Engineer: How does a nanobody grip a sheet where nonpolar side chains such as L40 and V60 lie among charged ones such as E29 and D75? The target is a DUF2218 domain-containing protein from Corynebacterium.

Target sequence: MLYSHALVLTQRPARYGKQMAAHFAHKLETSWDGEMGTLLFVGRGKDCDDPRFAYEGTAVVTMTCVEQGLDIVIDAPEELLSRFEGVVVRHLVRFGASEDLAVTFEQKQRAE

Starting nanobody: QVQLVESGGGLVQAGGSLRLSCAASGFTGSIIVMGWYRQAPGKEREFVAAILWKFGRTYYADSVKGRFTISRDNAKNTVYLQMNSLKPEDTAVYYCAVTLLFRGGRYYIETYWGQGTQVTVSS

Analyst: It has to cover the greasy surface without stranding the charges. Nothing here is measured: structures are computed, and each outcome is judged from the predicted interface. Numbering is sequential along each chain. Replacements are always in the nanobody, and the residues they touch are the target's.

Engineer: What does R57T do? This CDR2 arginine only grazes target K27, L28 and E29.

Analyst: Predicted binding is improved, and this mutant becomes the parent sequence. T57 makes no steady contact, but nanobody E110 gains a salt bridge to target R110. Removing a long cation near target K27 may ease the fit.

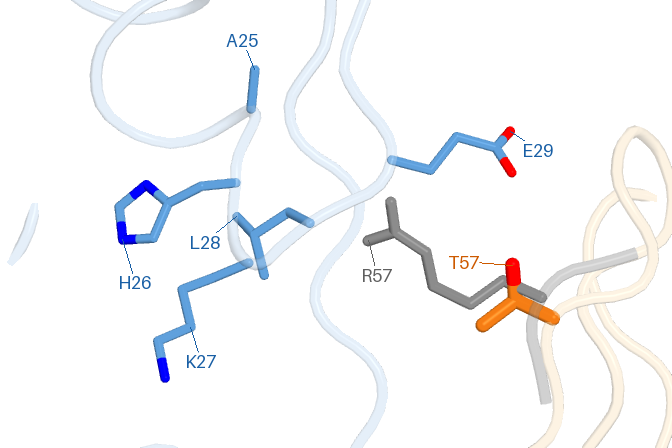
R57T beside target K27, L28 and E29, with the old side chain gray, the new one orange and target residues blue. In every panel, a dashed line is a polar contact in that particular model; a bond that most other predictions lack is treated as absent in the text.

Engineer: How about K54Y with I109V? K54 in CDR2 brushes E29, while I109 in CDR3 rests on T58, V60 and D75.

Analyst: The calculation strongly disfavors the pair, so the parent stays. No reliable pose emerges. Losing a positive charge near E29 could matter, but the replacements aren't separated.

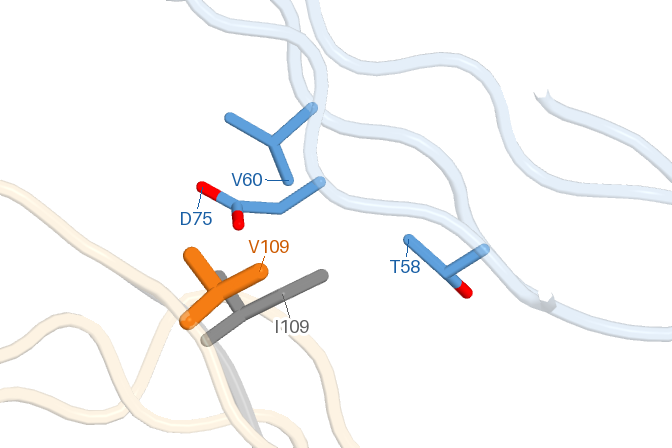
I109V with target T58, V60 and D75.

Engineer: And L52E, R106K and Y108H? L52 in CDR2 lies against E29, L40 and V42. In CDR3, R106 contacts Y3 and V73, and Y108 meets target R110.

Analyst: Predicted binding is sharply reduced, and the mutant is dropped. Its placement is uncertain. A carboxylate between acidic E29 and nonpolar L40 is one plausible cost.

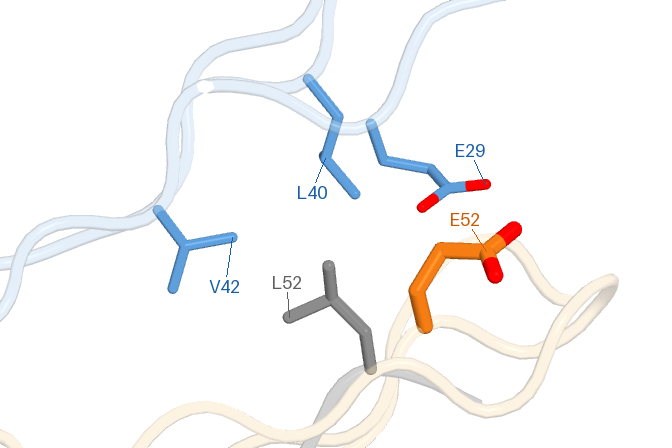
L52E with target E29, L40 and V42.

Engineer: What of I32L with T111E? I32 in CDR1 just reaches L40 and V60, and T111 in CDR3 has no lasting partner.

Analyst: Together they are predicted to strengthen binding greatly, and both carry forward. L32 settles onto V60, while E111 skims T58. Nanobody K54 and F55 gain backbone hydrogen bonds with E29, and K54 also bonds to the backbone of T30, although E110's salt bridge goes. Leucine's different branching may seat the nanobody better, but neither replacement is isolated.

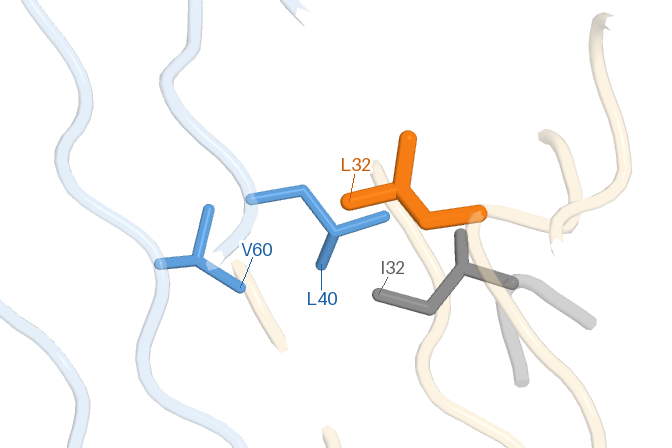
I32L with target L40 and V60.

Engineer: Take L52R with R106K. L52 now touches E29 and L40, and R106 lies on T64 and forms a salt bridge with D71.

Analyst: This is heavily disfavored by the calculation and is not kept. The complex cannot be placed with confidence. Arginine might pair with E29, but could be too bulky beside L40.

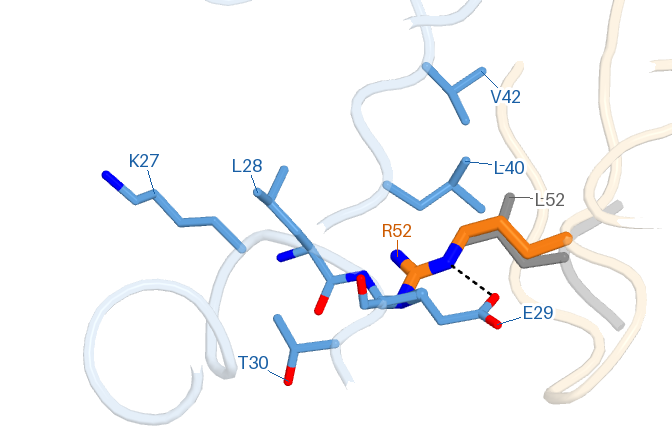
L52R with target E29, L40 and V42.

Engineer: What if R106K comes with L32P, changing the T64 and D71 contact along with the one to V60?

Analyst: Predicted binding falls steeply, leaving the parent in place. There is no dependable pose. Proline may distort CDR1, though R106K, never tried alone, could contribute.

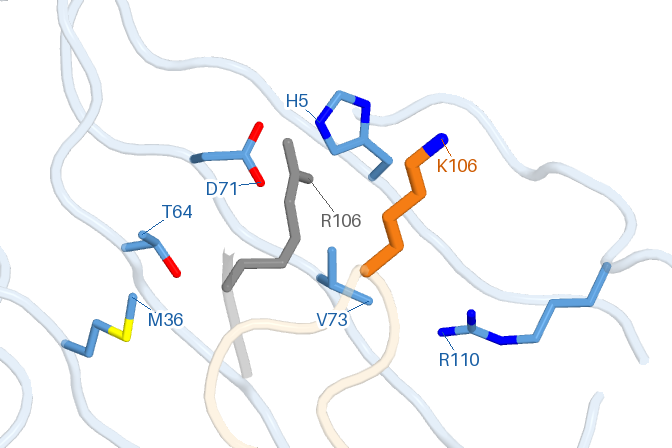
R106K, laid onto the parent's pose, with target T64, D71 and V73.

Engineer: Suppose L32Y and L52F put aromatics where leucines meet V60, and E29 and L40.

Analyst: They are predicted to weaken binding greatly and are discarded. With no trustworthy pose, crowding by the rings is only an inference.

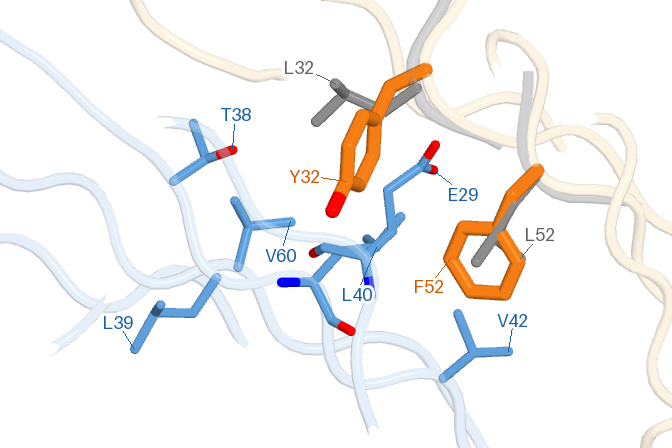
L32Y and L52F, laid onto the parent's pose, with target E29, L40 and V60.

Engineer: And L32W and L52F at those same contacts, plus I109L? I109 sits against V60, T62 and D75.

Analyst: Again predicted binding is much reduced, and the parent stands. The docking is unresolved. Extra nonpolar bulk may simply not fit against this sheet.

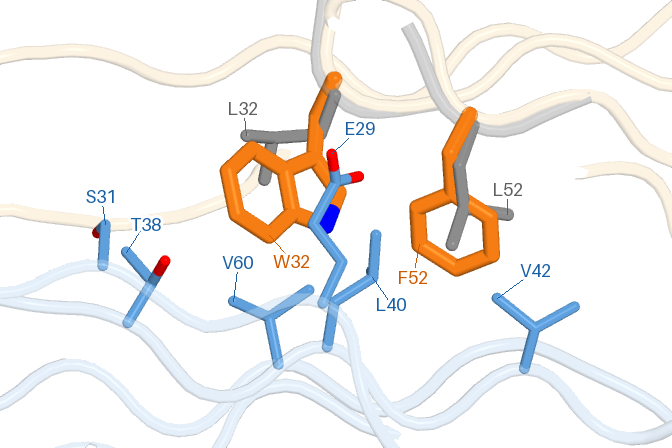
L52F and L32W, laid onto the parent's pose, with target E29, L40 and V60.

Engineer: Consider L32M, A50L and Y107N. L32 touches V60, A50 in CDR2 grazes V42, and Y107 in CDR3 covers M36, G37, T38 and T62.

Analyst: The calculation strongly disfavors this mutant, so it is set aside. No clear binding mode appears. Leucine might crowd V42, or asparagine might suit M36 poorly.

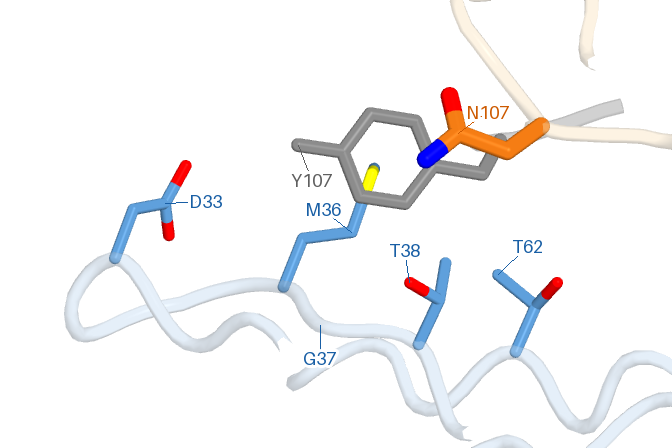
Y107N with target M36, G37, T38 and T62.

Engineer: What about L52G, I109V and E110H? L52 contacts E29 and L40, I109 contacts V60, T62 and D75, and E110 in CDR3 has no steady partner.

Analyst: Predicted binding is improved, giving a new parent sequence. G52 hardly reaches E29, but nanobody G56 and T57 gain backbone hydrogen bonds with it. Framework F47 gains V42, while nanobody Y59 loses its hydrogen bond to R44. V109 retains V60 and D75, and H110 has no regular contact. Glycine may let CDR2 lie closer to the target, though the credit is shared.

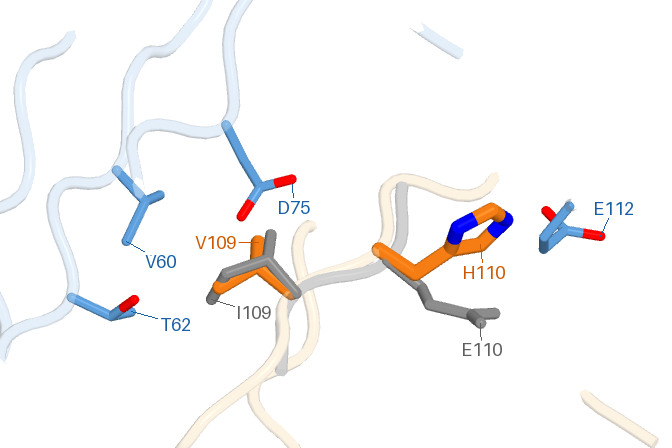
I109V and E110H with target V60, T62 and D75.

Engineer: How do G56R, L101P and Y107V fare? G56 has that backbone bond with E29. In CDR3, L101 touches T38, and Y107 spans M36, G37, T38 and T62.

Analyst: They are predicted to weaken binding severely, and none is kept. R56 loses the backbone bond, P101 leaves T38, and V107 keeps only M36 and T62. V109 gains a backbone bond with D75, evidently too little to compensate. The CDR2 turn may need glycine's flexibility.

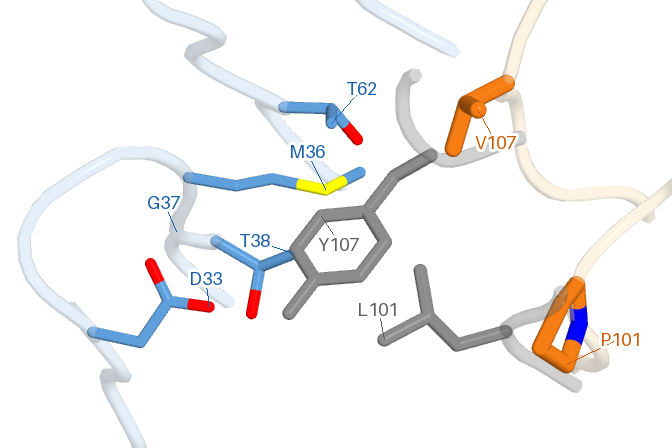
Y107V and L101P with target M36, T38 and T62.

Engineer: Then R106N, Y107P and E111T? R106 meets T64 and pairs with D71, Y107 covers the same patch around M36, and E111 skims T58.

Analyst: The calculation favors this mutant, which becomes the parent. N106 and T111 make no steady contacts, P107 touches just M36, and V109 gains the backbone bond with D75. Proline may stiffen CDR3 helpfully, but the contacts don't fully explain the gain. In this combination, the salt bridge and the tyrosine ring are dispensable.

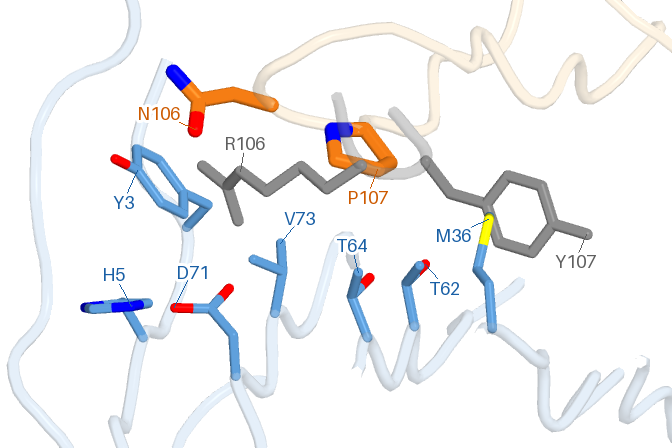
Y107P and R106N with target M36, T62, T64 and D71.

Engineer: What does V109Q do alone? V109 rests on V60 and D75, with that backbone bond to D75.

Analyst: Predicted binding is greatly reduced, so valine stays. The pose becomes unreliable. A longer, polar side chain probably fits poorly over V60.

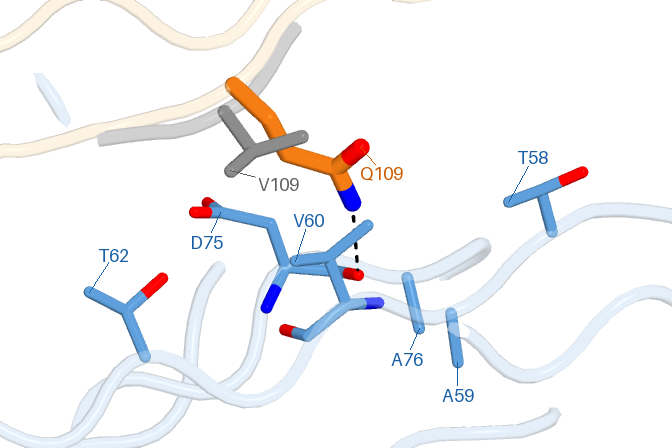
V109Q with target T58, V60 and D75.

Engineer: And G52H alone, where glycine scarcely touches E29?

Analyst: It is strongly disfavored by the calculation, and glycine remains. No convincing pose is found. A ring may hold CDR2 away from E29, which would also fit the mutants carrying phenylalanine here.

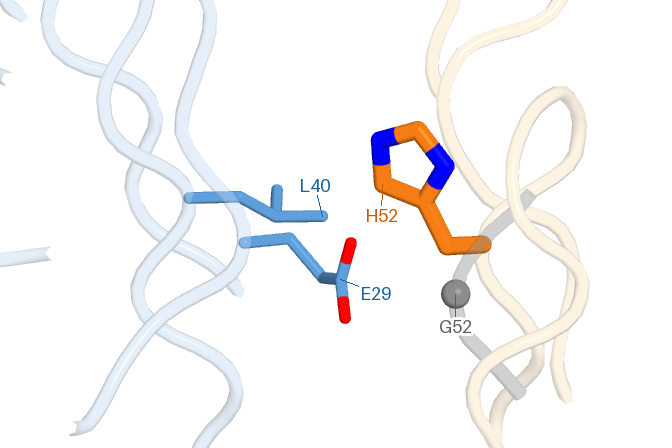
G52H with target E29 and L40.

Engineer: What about G52E, F55M and Y108V? G52 grazes E29, F55 in CDR2 lies against E29 and makes a backbone bond with it, and Y108 touches target R110.

Analyst: Predicted binding is reduced, and the parent is retained. E52 contacts L40 but brings its negative charge next to E29. M55 keeps only the backbone bond, and V108 still meets R110. Nanobody G56 and T57 lose their backbone bonds with E29, suggesting that bulk and repulsion displace the loop.

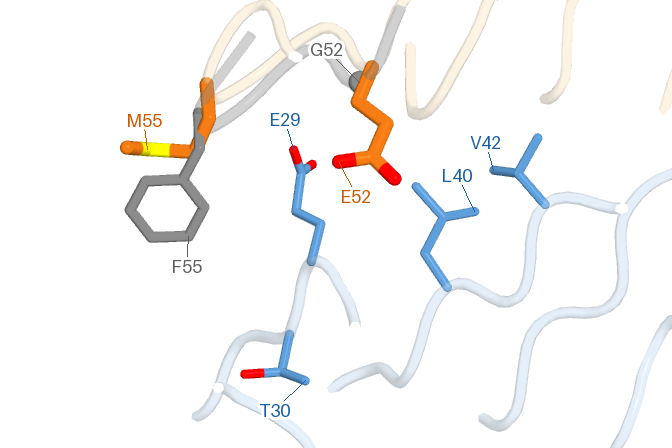
G52E and F55M with target E29, L40 and V42.

Engineer: How about L32I, V109I and H110E? L32 touches V60, V109 holds V60 and D75, and H110 now rests on M1.

Analyst: These reversions are predicted to weaken binding greatly and are rejected. I32 touches L40 and V60, I109 keeps valine's contacts, and E110 loses M1. Such modest changes don't explain so large a drop.

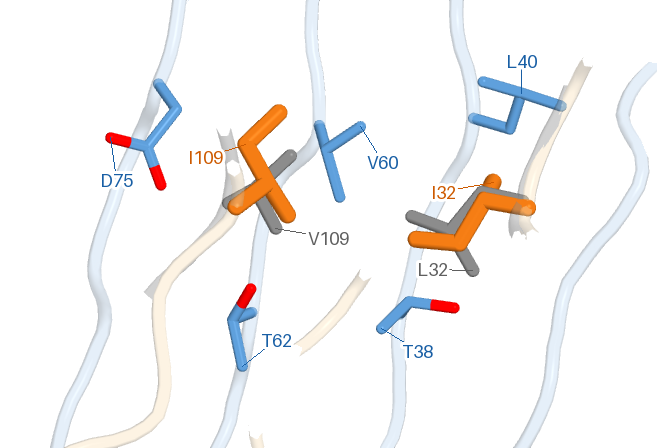
V109I and L32I with target L40, V60 and D75.

Engineer: Which design is best overall?

Analyst: The parent sequence carrying I32L, L52G, R57T, R106N, Y107P, I109V and E110H, with position 111 back to threonine. Its modelled interface is confident, and its predicted binding is far better than the start's.

Final nanobody: QVQLVESGGGLVQAGGSLRLSCAASGFTGSILVMGWYRQAPGKEREFVAAIGWKFGTTYYADSVKGRFTISRDNAKNTVYLQMNSLKPEDTAVYYCAVTLLFRGGNPYVHTYWGQGTQVTVSS

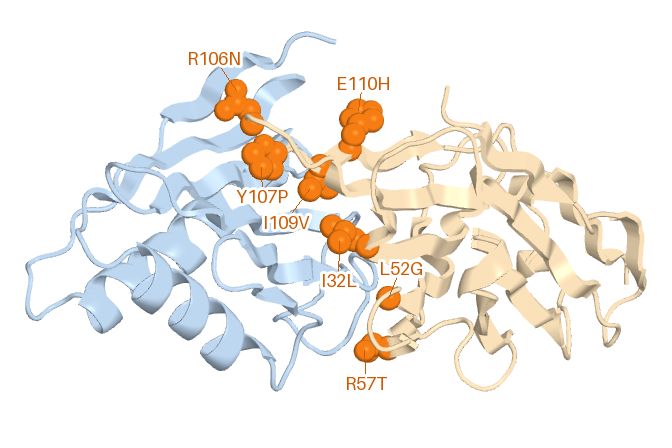
The final complex, with the target pale blue, the nanobody pale orange and side chains that differ from the start as orange spheres.

Engineer: So what does this target want from a binder?

Analyst: The predictions favor modest aliphatic side chains over the sheet: nanobody L32 and V109 on target V60, V33 on L40, and L101 and P107 on M36. They favor backbone hydrogen bonds from nanobody residues 54 to 57 to target E29, with glycine at 52 and 56, and from V109 to target D75. Framework F47 and CDR2 Y59 lay aromatic rings on target V42 and R44, while nanobody E44 pairs with target K46, though these three were never varied.

The clearest things to avoid are histidine at 52 and glutamine at 109, each disfavored alone. Other rings or charges at 52, and aromatics or proline at 32, are disfavored too, but only in combinations.